# Reading an Acidic Loop: An Antibody Case Study

The most distinctive feature of this site is a single glutamate on a loop, with more acidic residues close by and a greasy helical patch next door. The target is the REDY-like protein HapK from *Amnibacterium*, and the binder is an antibody Fv. Structures and changes in binding alike were computed, not measured in a laboratory.

Target: MLRAVYVRTLKEGVTDDEYIDAWMPEGTAREDYPARVTVSHSTVDERSTVTVFEFEGDPEHVLDDLGALVRPDWRDRVGALVEHTDVETIFVETVSYGSVEAPASA

Starting design, heavy and light chains: VH: EVKLVESGGGLVKPGGSLKLSCAASGFNIYQDHMSWVRQTPEKRLEWVVSILGYGILTYLDSVKGRFTVSRDNARNILYLQMTSLRSEDTAMYFCARKIIIPGSSFEPRYVWGAGTSVTVSS VL: DVLMTQTPLSLPVSLGDQASISCRSSQTLLDKKGRTYLDWFLQKPGQSPKLLIYKVSNRLSGVPDRFSGSGSGTDFTLKISRVEAEDLGVYYCFQDLEKPKTFGGGTKLEIK

Predicted starting complex, target first:
Amino acid sequence: MLRAVYVRTLKEGVTDDEYIDAWMPEGTAREDYPARVTVSHSTVDERSTVTVFEFEGDPEHVLDDLGALVRPDWRDRVGALVEHTDVETIFVETVSYGSVEAPASA
Amino acid sequence: EVKLVESGGGLVKPGGSLKLSCAASGFNIYQDHMSWVRQTPEKRLEWVVSILGYGILTYLDSVKGRFTVSRDNARNILYLQMTSLRSEDTAMYFCARKIIIPGSSFEPRYVWGAGTSVTVSS
Amino acid sequence: DVLMTQTPLSLPVSLGDQASISCRSSQTLLDKKGRTYLDWFLQKPGQSPKLLIYKVSNRLSGVPDRFSGSGSGTDFTLKISRVEAEDLGVYYCFQDLEKPKTFGGGTKLEIK
């Protein structure tokens, strides 16, 4: 299980739909998306966000997986909506345990 | 500017030890896939060891137990500690980075140093 | 370990010739996601290896279109449509699917 993690400050007035559309491949519905994606907002600064892409893959080939998850021009399109990116990195899950109740559907 | 500079190579007798260094600049070595790759006098290339993250290590079988890769993240240096050296370890040793954080594209990108020479001879 | 066999070991050419290099792997390089991890490197004299082609046929940005890669399964080919002086050196195929990652033995492209 891999996680691509982005901590970003969005520009004033940017909605989640605008933000997601910036990287979402054309013609792909969210329910058909080949990874689990979460977008979370800070409880103290609503412009501060964490985006996490969860997918199975080999960490040595993570660029191939990421390239399949976003449109080719995603970096420029996202960059137009973001004041700055504080974290951009890839994590490999090594330990998982416990459970939580699933949140309500978005 | 992204650079990798190897050092610590030399002439050593069989059974001896050397510690190779790879000084990295322009990026943090803990964020990427780092490797040692060697080229024998016959021009064969061998992927000696890779380190990705804190728990992902892969050694060439012929060097397991004799070679140890490590990082000094504060100084941004990758090391290769070589012990029980054999004549077949004679090679040019390259430090290599495979970039795993995308830039403007998703094509694979490598950065190589110029290499440091190791000769194991009696 | 995946054995990578290149032929020929030496390929003498005149400038402007077409060159063709073969690579065979001892097992398939196709992963379960449909990607084939066969790459081609060029090492010019006195330099470190440089990636030319990744995943069989994808030219790295800046690589001239006279370079082309093809193949599937265990059989792969690199072609150079018109050899230039800057193309001389040693070509390596490389499998990036199985650990340890392995190179072919190299093909030296040199002037006749």
């Amino acid at each position: 299980m891999l996680r691509a993690v982005y901590v970003r400050t969005l520009k004033e007035g940017v909605t989640d739909d605008e933000y997601i559309d910036a990287w979402m491949p054309e013609g792909t519905a969210r329910e058909d998306y080949p990874a689990r994606v979460t977008v979370s907002h800070s409880t103290v600064d609503e412009r501060s966000t964490v985006t996490v892409f969860e997918f199975e893959g080999d960490p040595e080939h993570v660029l191939d997986d990421l390239g399949a998850l976003v449109r080719p021009d995603w970096r420029d399109r996202v960059g137009a909506l973001v004041e700055h990116t504080d974290v951009e990195t890839i994590f490999v899950e090594t330990v998982s345990y416990g459970s939580v109740e699933a949140p309500a559907s978005a | 500017e992204v650079k990798l500079v190897e050092s610590g190579g030399g002439l050593v007798k069989p059974g001896g030890s050397l510690k190779l260094s790879c000084a990295a600049s322009g990026f943090n070595i803990y964020q990427d896939h780092m490797s040692w790759v060697r080229q024998t006098p016959e021009k064969r290339l061998e992927w000696v060891v890779s380190i990705l993250g804190y728990g992902i290590l892969t050694y060439l079988d012929s060097v397991k137990g004799r070679f140890t890769v490590s990082r000094d993240n504060a100084r941004n240096i990758l090391y290769l500690q070589m012990t029980s050296l054999r004549s077949e370890d004679t090679a040019m040793y390259f430090c290599a980075r495979k970039i795993i954080i995308p830039g403007s594209s998703f094509e694979p990108r490598y950065v190589w140093g110029a290499g440091t020479s190791v000769t194991v001879s009696s | 370990d995946v054995l990578m066999t290149q032929t020929p070991l030496s390929l003498p050419v005149s400038l402007g010739d077409q060159a063709s290099i073969s690579c065979r792997s001892s097992q398939t390089l196709l992963d379960k996601k449909g990607r084939t991890y066969l790459d081609w490197f060029l090492q010019k004299p006195g330099q470190s290896p440089k990636l030319l082609i990744y995943k069989v046929s994808n030219r790295l940005s800046g690589v001239p279109d006279r370079f082309s890669g093809s193949g599937s399964g265990t059989d792969f080919t690199l072609k150079i449509s018109r050899v230039e002086a800057e193309d001389l050196g040693v070509y390596y195929c490389f499998q990036d699917l199985e650990k340890p990652k392995t190179f072919g033995g190299g093909t030296k492209l040199e002037i006749k």

Numbering runs sequentially along each chain. The glutamate is target E60. In the starting model, heavy K98 and light K99 and K101 all engaged it, while light K33, R35 and K55 paired with target D64 or D65 on the neighboring helix. Heavy F106, in CDR-H3, covered the apolar patch formed by target L63, L66, G67, V70 and W74. Each step below was compared with the running best, which at first was this starting design.

## 1. Heavy L52I with light K55G/K99R

Heavy L52I was combined with light K55G/K99R, and the trio was predicted to bind far worse, so the running best stayed as it was. Heavy L52 (CDR-H2) had packed on target P59 and E60, light K55 (CDR-L2) had paired with D64, and light K99 (CDR-L3) with E60. The mutated complex had no reliable placement, so its new contacts cannot be read. Losing the K55 charge beside acidic D64 may have contributed.

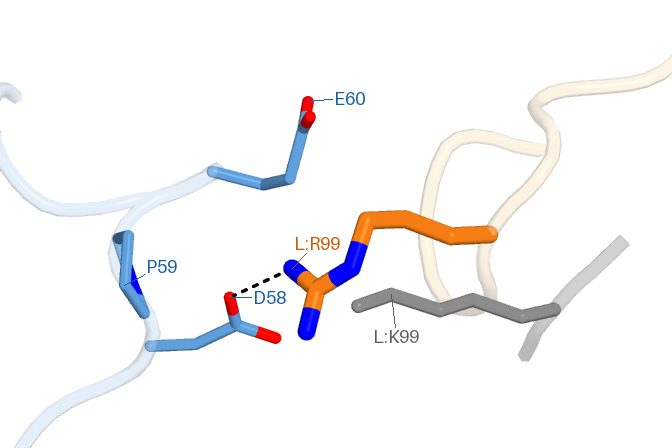
Light K99R near target D58, P59 and E60, with the old side chain in gray, the new one in orange and the target's residues in blue. These views use one predicted model apiece and draw its polar contacts as dashes; some don't hold up in repeat predictions, and the text doesn't count them.

## 2. Heavy I29V/I100L/F106D with light K99S

This step joined heavy I29V/I100L/F106D to light K99S. It was expected to hurt binding, and the running best was kept. D106 lost every steady contact F106 had made with the apolar patch, plausibly because a charged side chain suits such a surface poorly. S99 kept only a hydrogen bond to E60 in place of a salt bridge. L100 gained packing on L63, while position 29 touched nothing steadily before or after. Heavy P102 also lost its packing on L66.

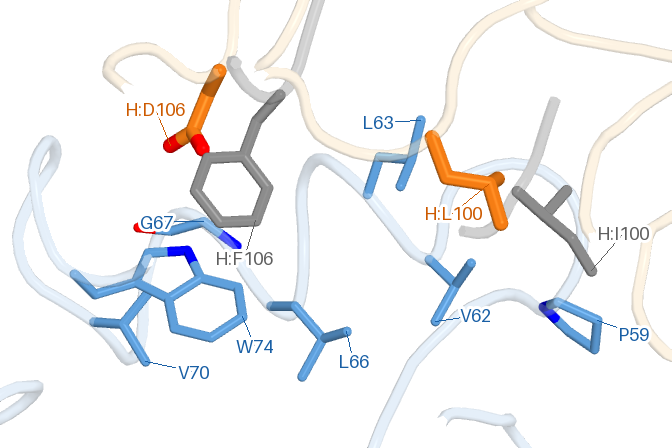
Heavy F106D and I100L near target P59, V62, L63, L66, G67, V70 and W74.

## 3. Heavy H33N/L52K/I56L

With heavy H33N/L52K/I56L in place, the design was predicted to bind far worse and was set aside. H33 (CDR-H1) had packed on E60, L52 on P59 and E60, and I56 (CDR-H2) had only grazed P59. A lysine at position 52 might have been thought to suit E60 by charge, but the model could not settle on a binding arrangement, and the contacts do not explain why.

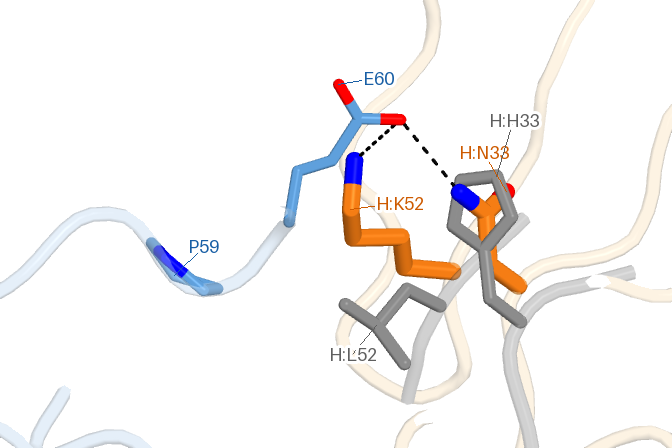
Heavy L52K and H33N near target P59 and E60.

## 4. Heavy L52G/F106L with light K33Q/L97G

Heavy L52G/F106L and light K33Q/L97G went in together; the prediction was far weaker binding, and the running best did not change. G52 made no steady contact. L106 held on to L63 alone, and Q33 (CDR-L1) lost both the hydrogen bond to the backbone of E56 and the salt bridge with D65, as might be expected once the charge was gone. Light position 97 grazed H61 either way. Heavy I101 and P102 lost their packing too.

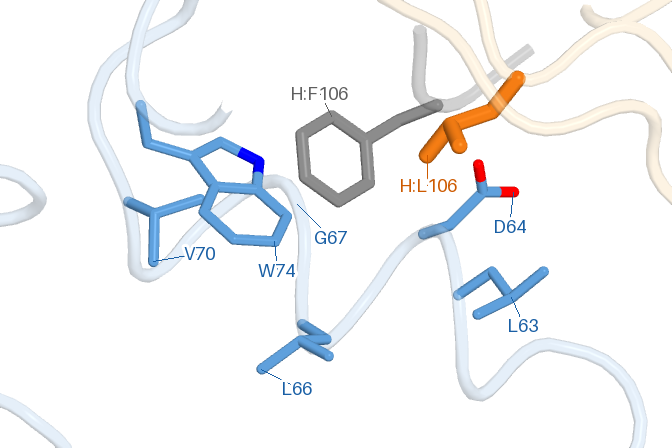
Heavy F106L near target L63, D64, L66, G67, V70 and W74.

## 5. Heavy I101F/F106S with light Y37L/D96S

The mutations were heavy I101F/F106S and light Y37L/D96S, a set predicted to bind far worse and not carried forward. I101 had packed on target E88 and F106 on the apolar patch. Light Y37 had packed on H61 and D64 and hydrogen-bonded to D64; light D96 sat near like-charged E60. No dependable pose emerged. Small, polar S106 probably could not replace the phenylalanine's apolar cover, but the four effects cannot be separated.

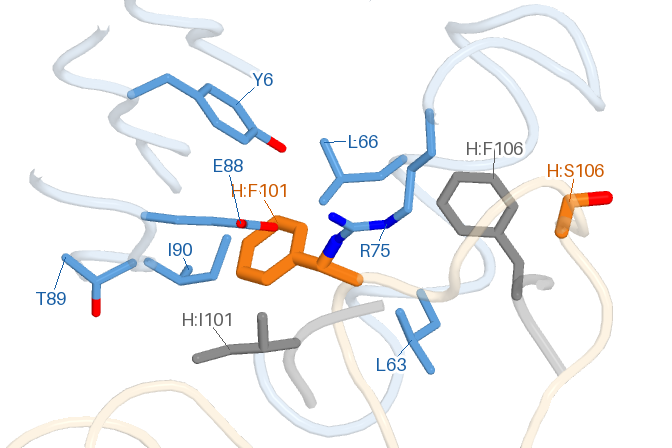
Heavy I101F and F106S near target Y6, L63, L66, R75, E88, T89 and I90.

## 6. Heavy L52P/F106H with light Y37F/K55N

Heavy L52P/F106H were tested alongside light Y37F/K55N. Binding was expected to suffer badly, and the running best stood. F37 keeps the aromatic ring but lacks the hydroxyl, so it could not renew the side chain's hydrogen bond to D64; N55 lacks the charge that had paired with the same residue. Since the complex was not placed with confidence, these remain possible causes, not observed ones.

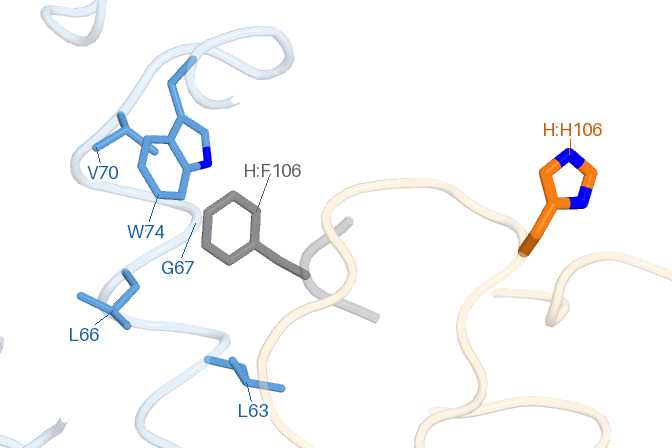
Heavy F106H, laid onto the earlier design's pose, near target L63, L66, G67, V70 and W74.

## 7. Heavy L52N/I100V/G103V

Heavy L52N/I100V/G103V was predicted to bind worse, leaving the running best in place. N52 lost the packing on P59 and E60, perhaps because its polar side chain was a poorer match for P59. V100 made the same sort of glancing contacts as I100, and V103 kept the backbone hydrogen bond to target R75. Elsewhere, I101 lost its packing on E88.

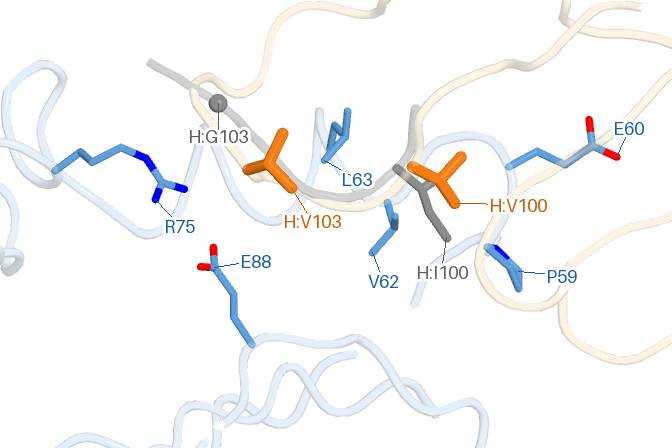
Heavy I100V and G103V near target P59, E60, V62, L63, R75 and E88.

## 8. Heavy L52E/P102L with light K55F

Here heavy L52E/P102L met light K55F, and the outcome was a predicted large loss of binding; the running best was retained. P102 (CDR-H3) had packed on L63 and L66 while its backbone hydrogen-bonded to R75. E52 would bring a negative charge toward E60, a likely source of repulsion. Without a credible pose, the fate of each contact stays unknown.

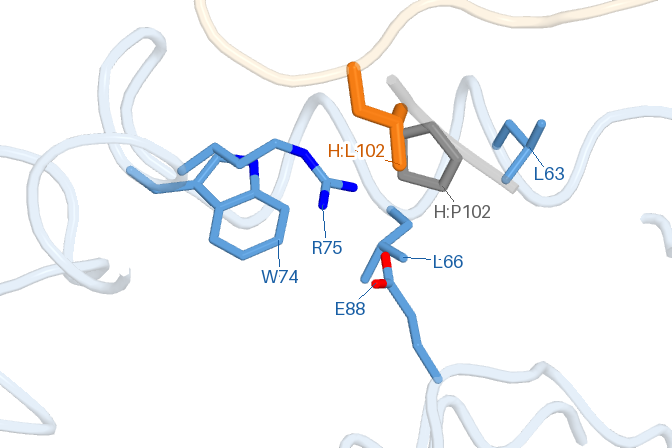
Heavy P102L near target L63, L66, W74, R75 and E88.

## 9. Heavy L52F/I100L/S104G with light D96T

Heavy L52F/I100L/S104G plus light D96T was predicted to bind better, and all four mutations entered the running best. F52 packed on P59 and V92, and L100 on V62. T96 packed on E60 and hydrogen-bonded to H61, while keeping the backbone hydrogen bond there; removing a negative charge near E60 may have helped. G104 gave up only glancing contacts. Heavy K98 gained a salt bridge with E60, light K99 switched its own from E60 to D58, and heavy I56 now packed on V92. F106 lost its packing on L63. No single mutation can claim the gain.

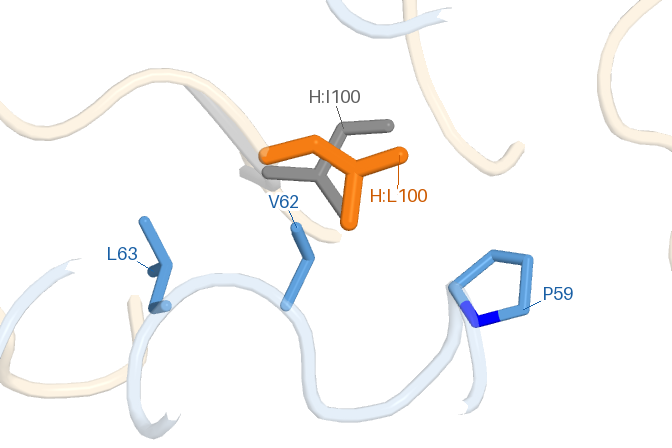
Heavy I100L near target P59, V62 and L63.

## 10. Heavy H33I/G104S with light L97V

Next came heavy H33I/G104S and light L97V, predicted to bind better again and carried forward. H33 had packed on and hydrogen-bonded to E60; I33 gave up the hydrogen bond but packed on both P59 and E60, a plausible benefit of an apolar side chain beside proline. S104 restored the starting residue without a steady contact, and V97 had none either. Heavy I101 added packing on T89.

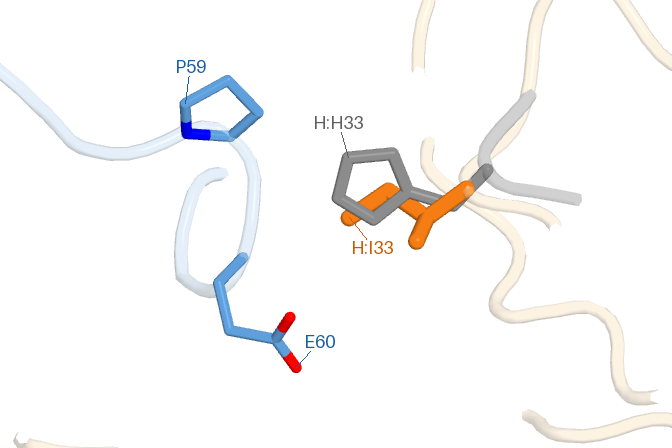
Heavy H33I near target P59 and E60.

## 11. Heavy I56R/F106R/Y110L with light R35T

Heavy I56R/F106R/Y110L and light R35T were introduced at once and predicted to bind far worse, so the running best held. R106 lost all of F106's packing, which again included L63; a charged group probably fits this apolar patch badly. T35 lost R35's contacts with D64 and its salt bridge with D65. R56 still packed on V92, and Y110 had only grazed E60. Light K33 gained packing on D65, while heavy P102 lost L66.

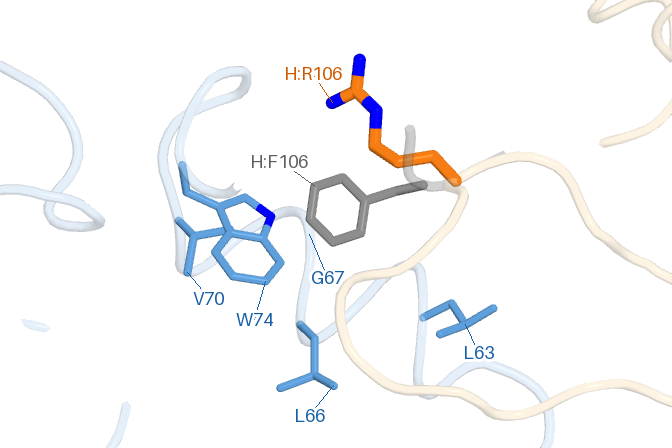
Heavy F106R near target L63, L66, G67, V70 and W74.

## 12. Heavy S104T/F106V/E107K

Heavy S104T/F106V/E107K was expected to hurt, and the running best remained. V106 merely brushed L63, D64 and G67, perhaps because it is smaller than phenylalanine and lacks an aromatic ring. T104 made light contact with R75 and E88, and position 107 grazed L63 as before. I101 lost its packing on E88 and T89.

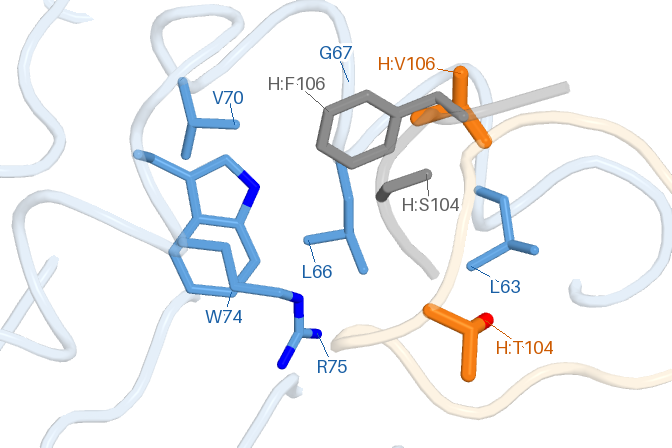
Heavy F106V and S104T near target L63, L66, G67, V70, W74 and R75.

## 13. Heavy P102A/F106L with light K99W

Combining heavy P102A/F106L with light K99W gave a design predicted to bind far worse; none of it was kept. A102 lost P102's packing and its backbone hydrogen bond to R75, and L106 only skimmed L63 and G67. W99 could not replace K99's salt bridge with D58, as expected of an uncharged side chain. Heavy I56 also came away from V92.

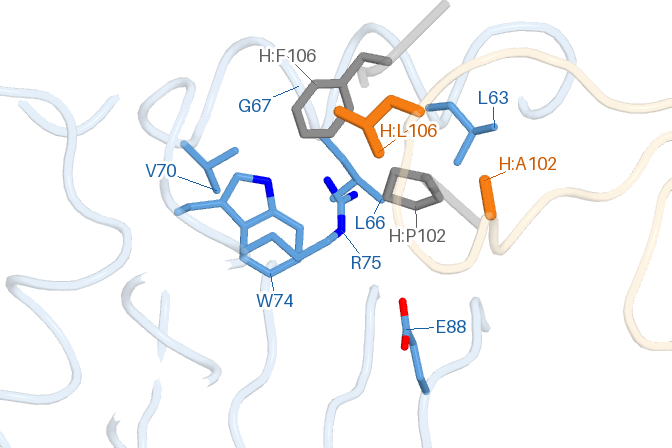
Heavy F106L and P102A near target L63, L66, G67, V70, W74, R75 and E88.

## 14. Heavy F52M/P102N with light K55R/K99I

The mutations heavy F52M/P102N and light K55R/K99I were predicted to bind worse as a set, and the running best was unchanged. M52 kept P59 but lost V92. N102 had only weak contact with L63 and R75, possibly because a polar side chain suits the apolar patch less well. R55 preserved the packing and salt bridge with D64, whereas I99 lost the one with D58. Heavy Y54 gained packing on T94, but I33 lost P59 and L100 lost V62.

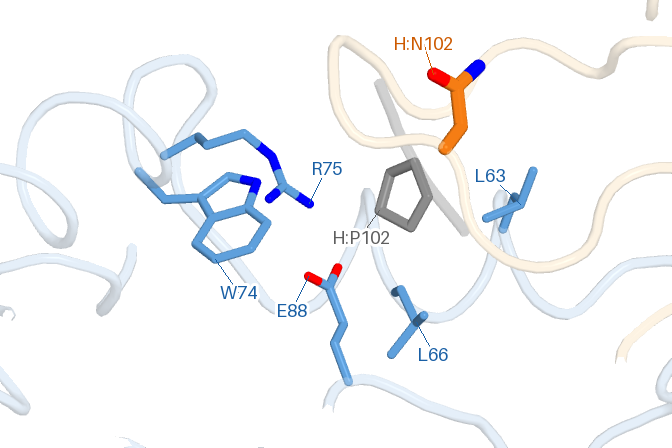
Heavy P102N near target L63, L66, W74, R75 and E88.

## 15. Heavy E107D with light D31V/K101R

Heavy E107D was paired with light D31V/K101R, and binding was predicted to be far worse, so the running best stood. R101 formed salt bridges with both D58 and E60, so the charge match survived, though its packing on E60 did not. D107 and V31 lost only faint contacts. Heavy K98 lost its salt bridge with E60, and P102 and F106 both lost L66. These losses fit the outcome, but the contacts do not show which mutation caused them.

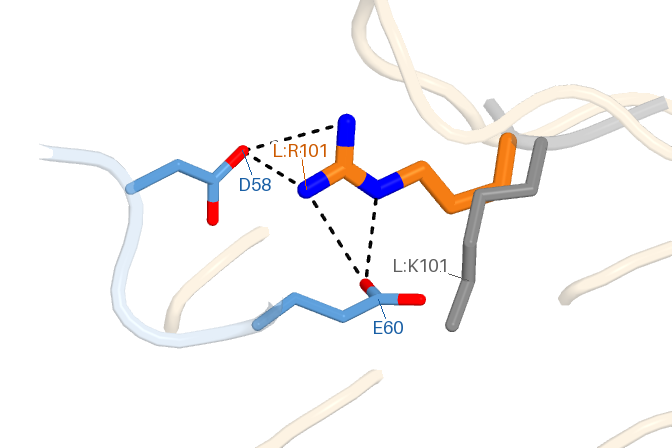
Light K101R near target D58 and E60.

## What this target wants from a binder

The overall best was the design reached at step 10, predicted to bind far better than the start, with a moderately confident interface. It differs from the start by heavy H33I/L52F/I100L and light D96T/L97V.

Final design, heavy and light chains: VH: EVKLVESGGGLVKPGGSLKLSCAASGFNIYQDIMSWVRQTPEKRLEWVVSIFGYGILTYLDSVKGRFTVSRDNARNILYLQMTSLRSEDTAMYFCARKILIPGSSFEPRYVWGAGTSVTVSS VL: DVLMTQTPLSLPVSLGDQASISCRSSQTLLDKKGRTYLDWFLQKPGQSPKLLIYKVSNRLSGVPDRFSGSGSGTDFTLKISRVEAEDLGVYYCFQTVEKPKTFGGGTKLEIK

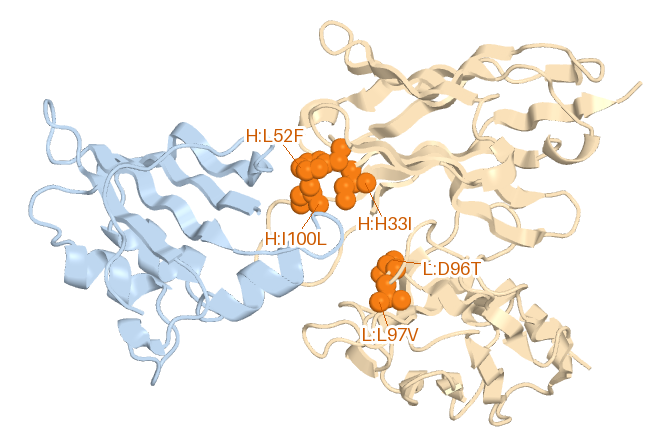
The whole final complex, with the target in pale blue, the binder in pale orange and the side chains that differ from the start as orange spheres.

The predictions favor an aromatic residue at heavy 106 over the apolar patch of L63, L66, G67, V70 and W74. Aspartate, serine, histidine, arginine, valine and leucine there all appeared in designs predicted to be weaker, though always with other mutations. Proline at heavy 102 is favored on similar evidence: leucine, alanine and asparagine each came with a loss.

Around P59 and V92, the predictions favor phenylalanine at heavy 52 and isoleucine at heavy 33. Polar or charged replacements at both sites fared poorly in combination, as did glycine, proline, isoleucine and methionine at 52. Leucine at heavy 100 appeared in both a weaker and a stronger design, so its own value is unsettled.

The acidic residues call for basic partners: heavy K98 and light K101 for E60, light K99 for D58, light K33 and R35 for D65, and light K55 for D64. Charge alone is not enough, since designs with arginine at light 55, 99 or 101 were also predicted to be weaker. Light Y37 is best left as tyrosine on this evidence, and threonine at light 96 looks preferable to an aspartate facing E60. What to avoid, then, is charge on the apolar patch, negative charge near E60, and the loss of basic residues along the acidic edge. Because mutations were always made in groups, these are preferences to test, not rules.